Biochemist: A lone histidine stands out among the helical residues at this site on isochorismate pyruvate lyase from Pseudomonas aeruginosa.

The target sequence is: MKTPEDCTGLADIREAIDRIDLDIVQALGRRMDYVKAASRFKASEAAIPAPERVAAMLPERARWAEENGLDAPFVEGLFAQIIHWYIAEQIKYWRQTRGAA

The starting 77-residue minibinder is: QTEEEILEEMRRILLQAIEDVRRLKAKGISKEQILSYIRYHMIYTNNVKAKLSERGARVLQKFLEILSRLHEEIARQ

This is the structural model for those sequences.
């Protein structure tokens, strides 16, 4: 993948962006695997939302955004959506694997 | 999922979020973290609101006003 400075046209730019977007999607997939794996350590469905953990995560993601020259409110909002989605998926997975026992 | 089922689920989520804030305060969790937690719920509520009818959106607007007042209350502490 060419650096931004080494790109000679939009085709080089699009190739680089496509590779980065694939890496992002793959990371989201791996994140989902760990979120589902966490379900076996939850004694009840009520333990899954984890408000203390969520409260700690979001300011940290906002700080990471700033450290990378990105808009902190925008990135915080992305992670708010990711976290809500993943909690819902963990609950479904917990019910499928532990709810029947 | 019907709009009425979504609204009832959002009501449960709102009530739980209010109780979560009380518990986080009791545990000594920082103001910054509690404010971020309230915004987390405001972002989700606003996203759901955008998908509903005009009537459903008005209900969720009231939920957002509740969360906003809670955010203001925490910010002043």
């Amino acid at each position: 993948m060419k650096t931004p400075e080494d790109c000679t046209g939009l085709a080089d730019i699009r190739e680089a962006i496509d590779r980065i977007d694939l890496d992002i999607v793959q990371a989201l997939g791996r994140r989902m695997d760990y979120v589902k794996a966490a379900s076996r350590f939850k004694a009840s469905e009520a333990a899954i939302p984890a408000p203390e953990r969520v409260a700690a995560m979001l300011p940290e993601r906002a700080r990471w955004a700033e450290e990378n020259g990105l808009d902190a409110p925008f990135v915080e909002g992305l992670f708010a959506q990711i976290i809500h989605w993943y909690i819902a998926e963990q609950i479904k997975y917990w019910r499928q694997t532990r709810g029947a026992a | 999922q019907t709009e009425e089922e979504i609204l009832e689920e959002m009501r449960r989520i709102l009530l739980q979020a209010i109780e979560d804030v009380r518990r986080l305060k009791a545990k000594g969790i920082s103001k910054e973290q509690i404010l971020s937690y309230i915004r987390y719920h405001m972002i989700y509520t606003n996203n759901v609101k955008a998908k509903l009818s005009e009537r459903g959106a008005r209900v969720l607007q009231k939920f957002l006003e509740i969360l906003s007042r809670l955010h203001e209350e925490i910010a002043r502490q």

Structural biologist: That is the target's His84. The binder's second helix runs from there across the target's Ala80 and Pro59, while its first helix meets Pro51 and Glu52. Every structure and binding effect here is computed, not measured.

Biochemist: Take the binder edits Met42Lys, Tyr44Arg and Asn47Met, in helix 2. Met42 has no lasting contact, Tyr44 rests on the target's His84, and Asn47 hydrogen-bonds to its Gln81. What is the net effect on binding?

Structural biologist: Essentially none is predicted, so the start remains the running best. Arg44 hydrogen-bonds to His84, and Met47 lies against Gln81 and His84, perhaps replacing the old contacts with equivalent ones.

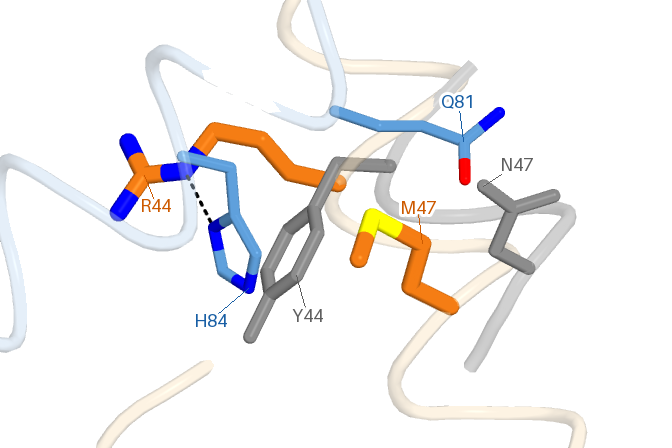
Asn47Met and Tyr44Arg beside target Gln81 and His84, with old side chains gray, new ones orange and target residues blue. Each close-up shows one of several predicted models, with close polar atoms joined by dashes; the text counts only contacts that most of the models share.

Biochemist: Binder Leu24 and Lys27 touch target Glu52, the lysine through a salt bridge, and Ser36 meets Pro59. Are Leu24Tyr, Lys27Asn and Ser36Tyr likely to be harmful?

Structural biologist: Yes, the prediction is far worse, with no reliable placement of the binder. Lost charge pairing or crowding near Pro59 could be responsible.

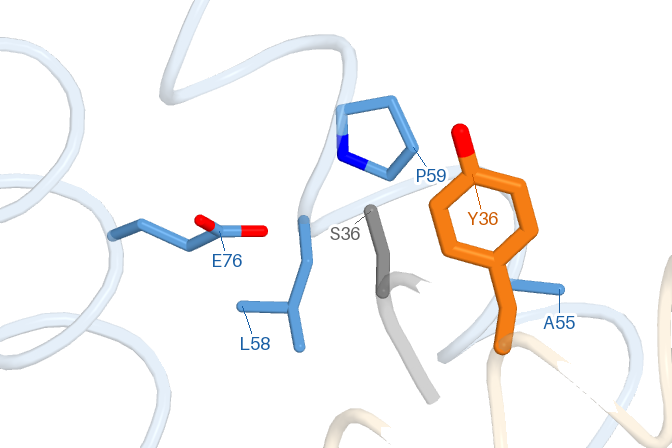
Ser36Tyr with target Ala55, Leu58, Pro59 and Glu76.

Biochemist: Does binding get worse or better with Lys27Tyr and Glu32Met, replacing that lysine and a glutamate resting on target Pro59?

Structural biologist: Much worse, by prediction. Both new residues touch the same partners, but tyrosine cannot form a salt bridge with Glu52, a plausible cost.

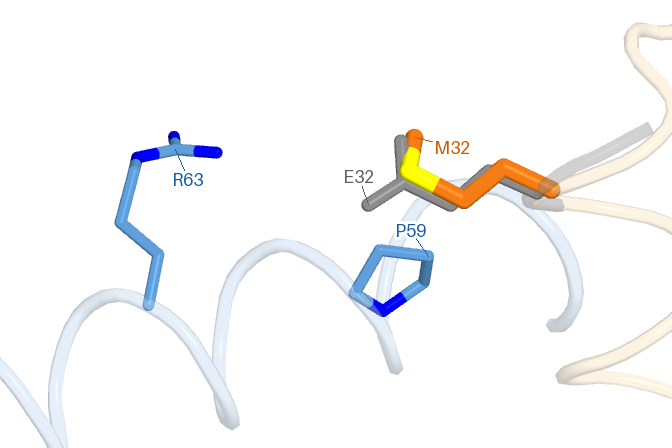
Glu32Met with target Pro59 and Arg63.

Biochemist: What is the net effect of Leu24Met, His41Met and Glu54Gly? Leu24 touches target Glu52, His41 grazes His84, and the binder's Glu54, in helix 3, has no regular partner.

Structural biologist: No real change is predicted. Met24 spreads over the target's Pro51, Glu52 and Ala55, but binder Ile43 shifts from Ala80 to Gln81, possibly offsetting that.

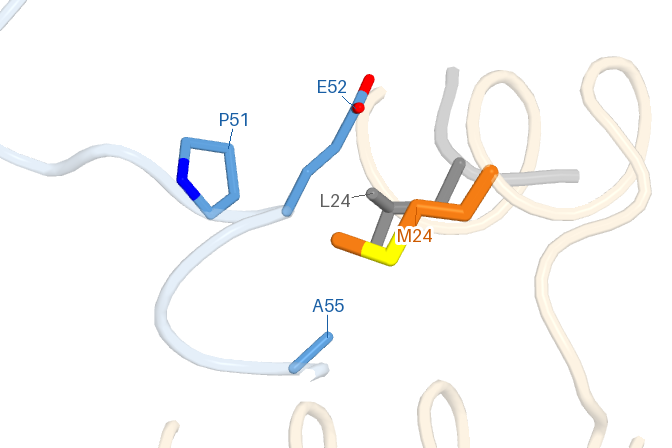
Leu24Met with target Pro51, Glu52 and Ala55.

Biochemist: Is Leu24Phe alone, at that same Glu52 contact, likely to hurt?

Structural biologist: No, it is predicted to help slightly, and it becomes the running best. The ring covers Pro51, Glu52 and Ala55, and binder Arg23 gains a salt bridge to Glu52. A broad nonpolar face probably suits the proline and alanine.

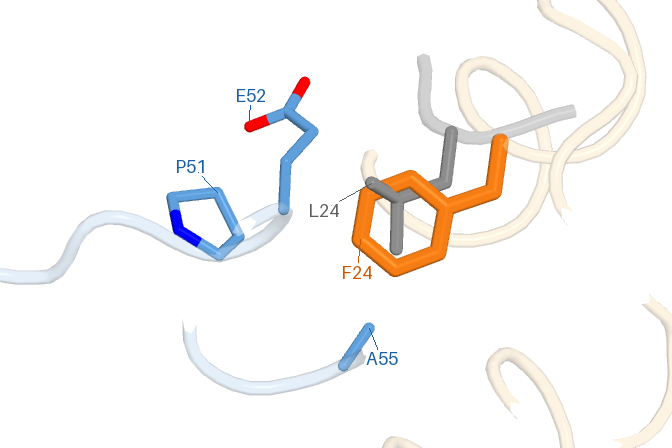
Leu24Phe with target Pro51, Glu52 and Ala55.

Biochemist: Binder Lys27 pairs with Glu52, Gln33 lies on Ala55 and Ala56, and Tyr44 meets His84. Is the variant with Lys27Asn, Gln33Trp and Tyr44Thr worse or better?

Structural biologist: Far worse in the model, which settles on no trustworthy arrangement. Every variant removing Lys27 so far fares badly, suggesting its charge matters, though none isolates it.

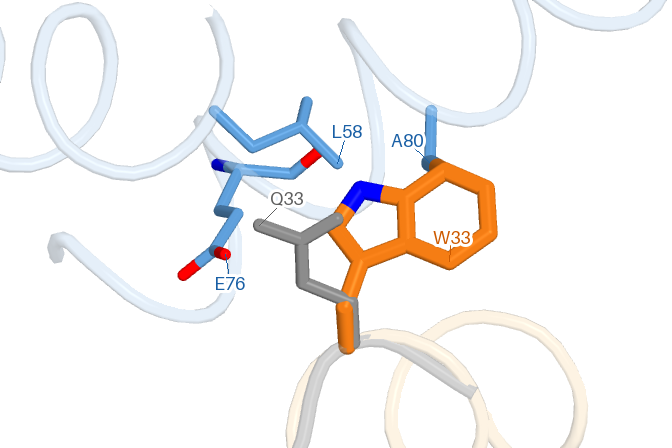
Gln33Trp with target Leu58, Glu76 and Ala80, the old binder overlaid on the new pose.

Biochemist: What do Glu32Ile, Arg39Tyr and Asn47Leu do overall? In the running best, Glu32 touches target Pro59 and pairs with Arg63, Arg39 pairs with Glu76, and Asn47 brushes Gln81.

Structural biologist: A large loss of binding is predicted. The binder's position becomes uncertain, conceivably because two salt bridges disappear together.

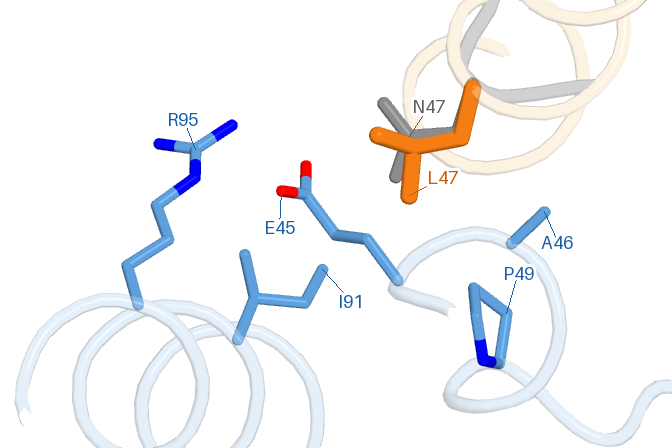
Asn47Leu with target Glu45, Ala46, Pro49, Ile91 and Arg95, the old binder overlaid on the new pose.

Biochemist: Binder Tyr40 contacts Val54, Leu58, Ala80, Ile83 and His84, with a backbone hydrogen bond to the last. Is Tyr40Ser likely to be harmful?

Structural biologist: No, it is predicted to be neutral, and tyrosine stays. Ser40 keeps Leu58 and Ala80 and hydrogen-bonds to His84, while binder His41 and Asn47 settle against His84 and Gln81, respectively. That may compensate for the missing ring.

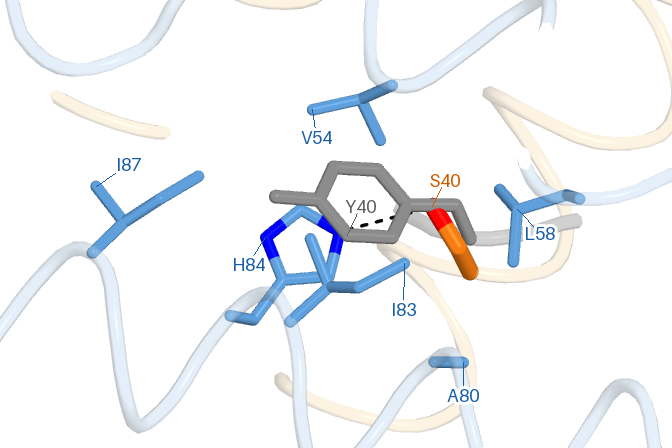
Tyr40Ser with target Val54, Leu58, Ala80, Ile83, His84 and Ile87.

Biochemist: Does binding worsen or improve with Gln33Phe and His41Leu? Gln33 sits on target Ala55 and Ala56, and His41 only skims His84.

Structural biologist: It is expected to worsen greatly, and no dependable complex emerges. Position 33 may lack room for an aromatic ring, although His41Leu could contribute.

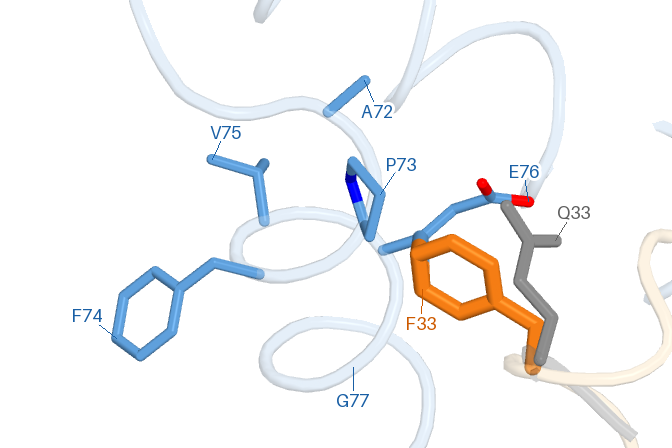
Gln33Phe with target Ala72 through Gly77, the old binder overlaid on the new pose.

Biochemist: Binder Ser36 touches Pro59 and hydrogen-bonds to Glu76, and Ile43 rests on Ala80. What is the net effect of Ser36Ala and Ile43Val?

Structural biologist: A predicted gain, and both edits join the running best. Ala36 and Val43 keep the Pro59 and Ala80 contacts, without the hydrogen bond. Smaller nonpolar side chains may seat the helix more comfortably, but neither edit can take sole credit.

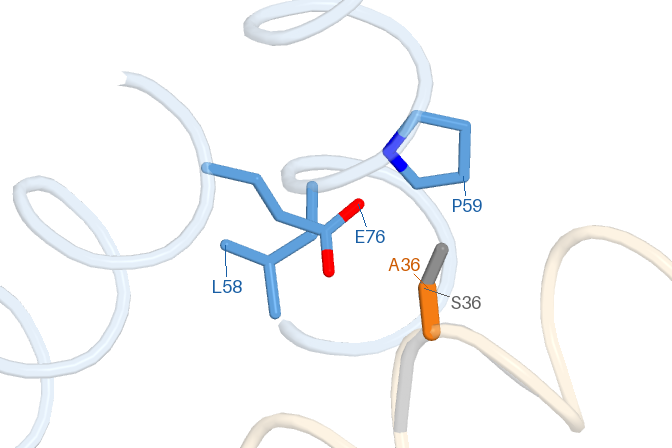
Ser36Ala with target Leu58, Pro59 and Glu76.

Biochemist: Are Glu32Leu, Ala36His and Tyr37Leu likely to do harm? Glu32 and Ala36 touch target Pro59, Glu32 also pairs with Arg63, and Tyr37 covers Pro51, Val54 and Ala55.

Structural biologist: Yes, severe harm is predicted. His36 adds Leu58 and a hydrogen bond to Glu76, but Leu37 reaches only Pro51 and the Arg63 bridge goes. Those losses, or the bulk at 36, probably outweigh the additions.

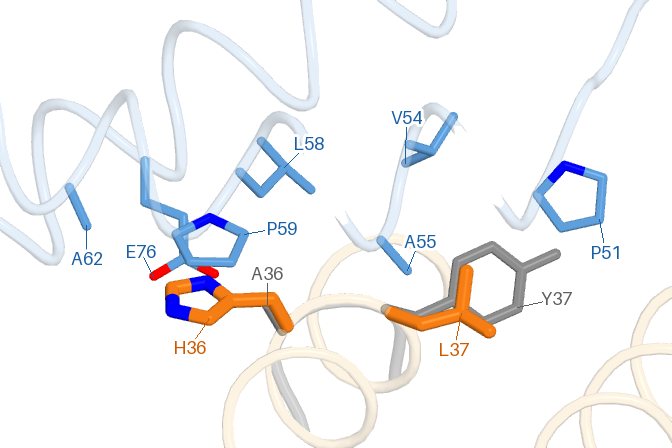
Ala36His and Tyr37Leu with target Pro51, Val54, Ala55, Leu58, Pro59 and Glu76.

Biochemist: Binder Asp20 touches Pro51, Arg23 pairs with Glu52, and Val43 meets Ala80. Worse or better with Asp20Lys, Arg23Asn and Val43Ile?

Structural biologist: Far worse, as modelled. Lys20 takes up a bridge to Glu52, which Asn23 hardly reaches. Ile43 still meets Ala80, but binder Tyr37 loses Val54, hinting that the helix sits less well.

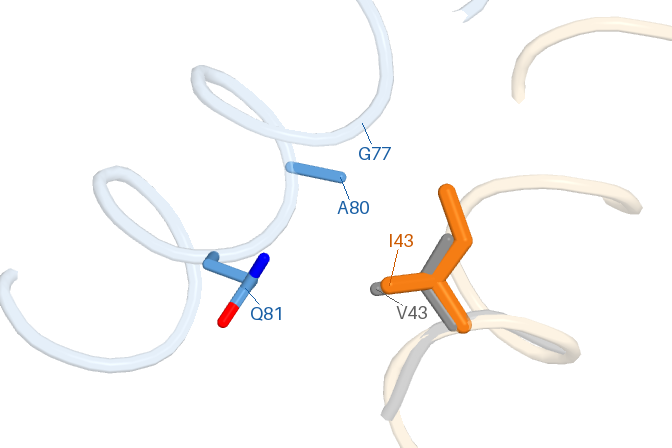
Val43Ile with target Gly77, Ala80 and Gln81.

Biochemist: What is the net result of Ile29Leu, Tyr44Gly and Asn47Leu? Ile29, in a loop, touches target Glu52, Tyr44 leans on His84, and Asn47 hydrogen-bonds to Gln81.

Structural biologist: A computed gain, so all three carry forward. Leu29 just grazes Ala55, Gly44 makes a backbone hydrogen bond to His84, and Leu47 lies against Gln81. Removing the ring may let the histidine approach the backbone, though the edits' effects cannot be separated.

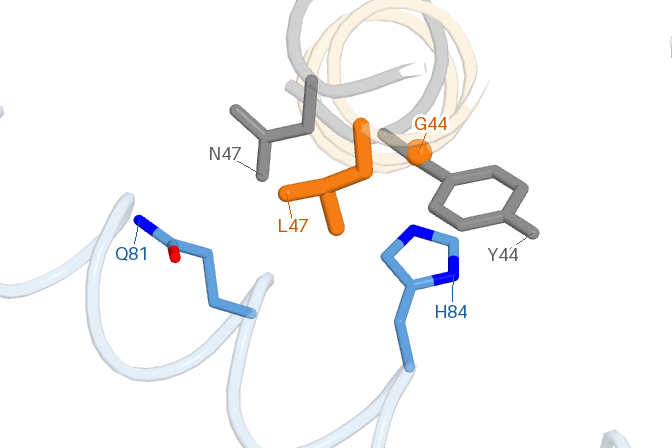
Asn47Leu and Tyr44Gly with target Gln81 and His84.

Biochemist: Gln33 now touches just the target's Ala55. Is Gln33Val likely to be harmful?

Structural biologist: Yes, weaker binding is predicted. Valine keeps Ala55, but binder Tyr37 loses Val54. A side chain that branches close to the backbone may disturb the neighboring helical turn.

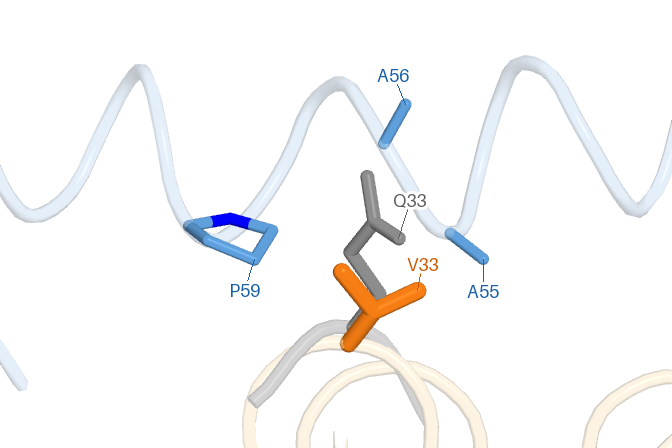
Gln33Val with target Ala55, Ala56 and Pro59.

Biochemist: Binder Phe24 covers Pro51, Glu52 and Ala55, and Gly44 bonds to His84. Do Phe24Glu and Gly44Arg make binding worse or better?

Structural biologist: Much worse, the model suggests. Glu24 puts a negative charge beside Glu52, and binder Arg23 and Lys27 both lose their bridges, so repulsion is a likely cause. Arg44 hydrogen-bonds to His84, but Tyr40's backbone no longer does.

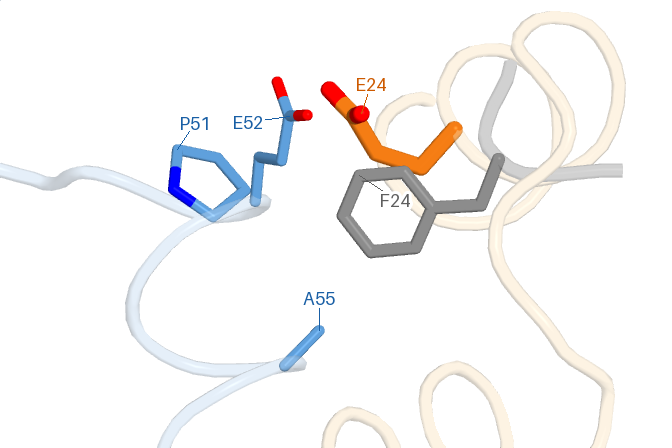
Phe24Glu with target Pro51, Glu52 and Ala55.

Biochemist: With Phe24 on that same target patch, Gln33 on Ala55 and Ala36 on Pro59, what is the net effect of Phe24Leu, Gln33Lys and Ala36Ser?

Structural biologist: A predicted loss. Lys33 adds Ala56 and Ser36 hydrogen-bonds to Glu76, but Leu24 touches only Glu52 and binder Arg23 loses its bridge. Reduced coverage at 24 probably explains part of it.

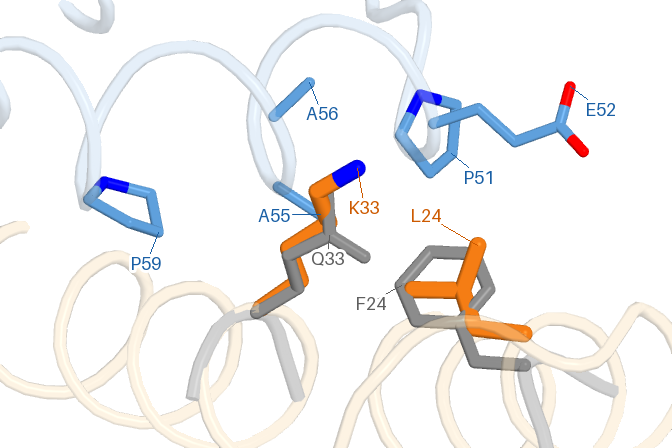
Phe24Leu and Gln33Lys with target Pro51, Glu52, Ala55, Ala56 and Pro59.

Biochemist: Which design is best overall?

Structural biologist: The variant carrying Leu24Phe, Ile29Leu, Ser36Ala, Ile43Val, Tyr44Gly and Asn47Leu. Its interface is confidently modelled, and its predicted binding is far better than the start's.

Its sequence is: QTEEEILEEMRRILLQAIEDVRRFKAKGLSKEQILAYIRYHMVGTNLVKAKLSERGARVLQKFLEILSRLHEEIARQ

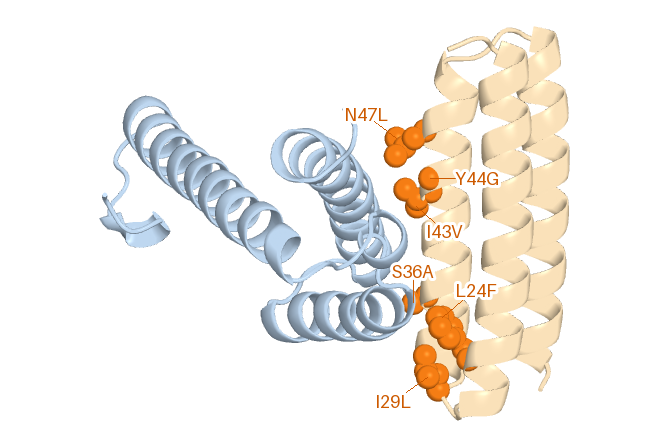
The final complex, with the target pale blue, the binder pale orange and side chains that differ from the start as orange spheres.

Biochemist: So what does this target want from a binder?

Structural biologist: In helix 1, the predictions favor phenylalanine at 24 over the target's Pro51 and Ala55, with Arg23 and Lys27 pairing with its Glu52. In helix 2, they favor keeping Glu32 by the target's Pro59, Gln33 on Ala55, Tyr37 across Pro51, Val54 and Ala55, and Arg39 opposite Glu76. Small residues at 36, 43 and 44 and leucine at 47 also do well, though the evidence at most positions comes from combined edits. Binder Tyr40 reaches widely, yet serine serves about equally.

The predictions disfavor variants that bring negative charge near the target's Glu52, strip salt bridges, put rings at binder positions 33 or 36, or place valine at 33.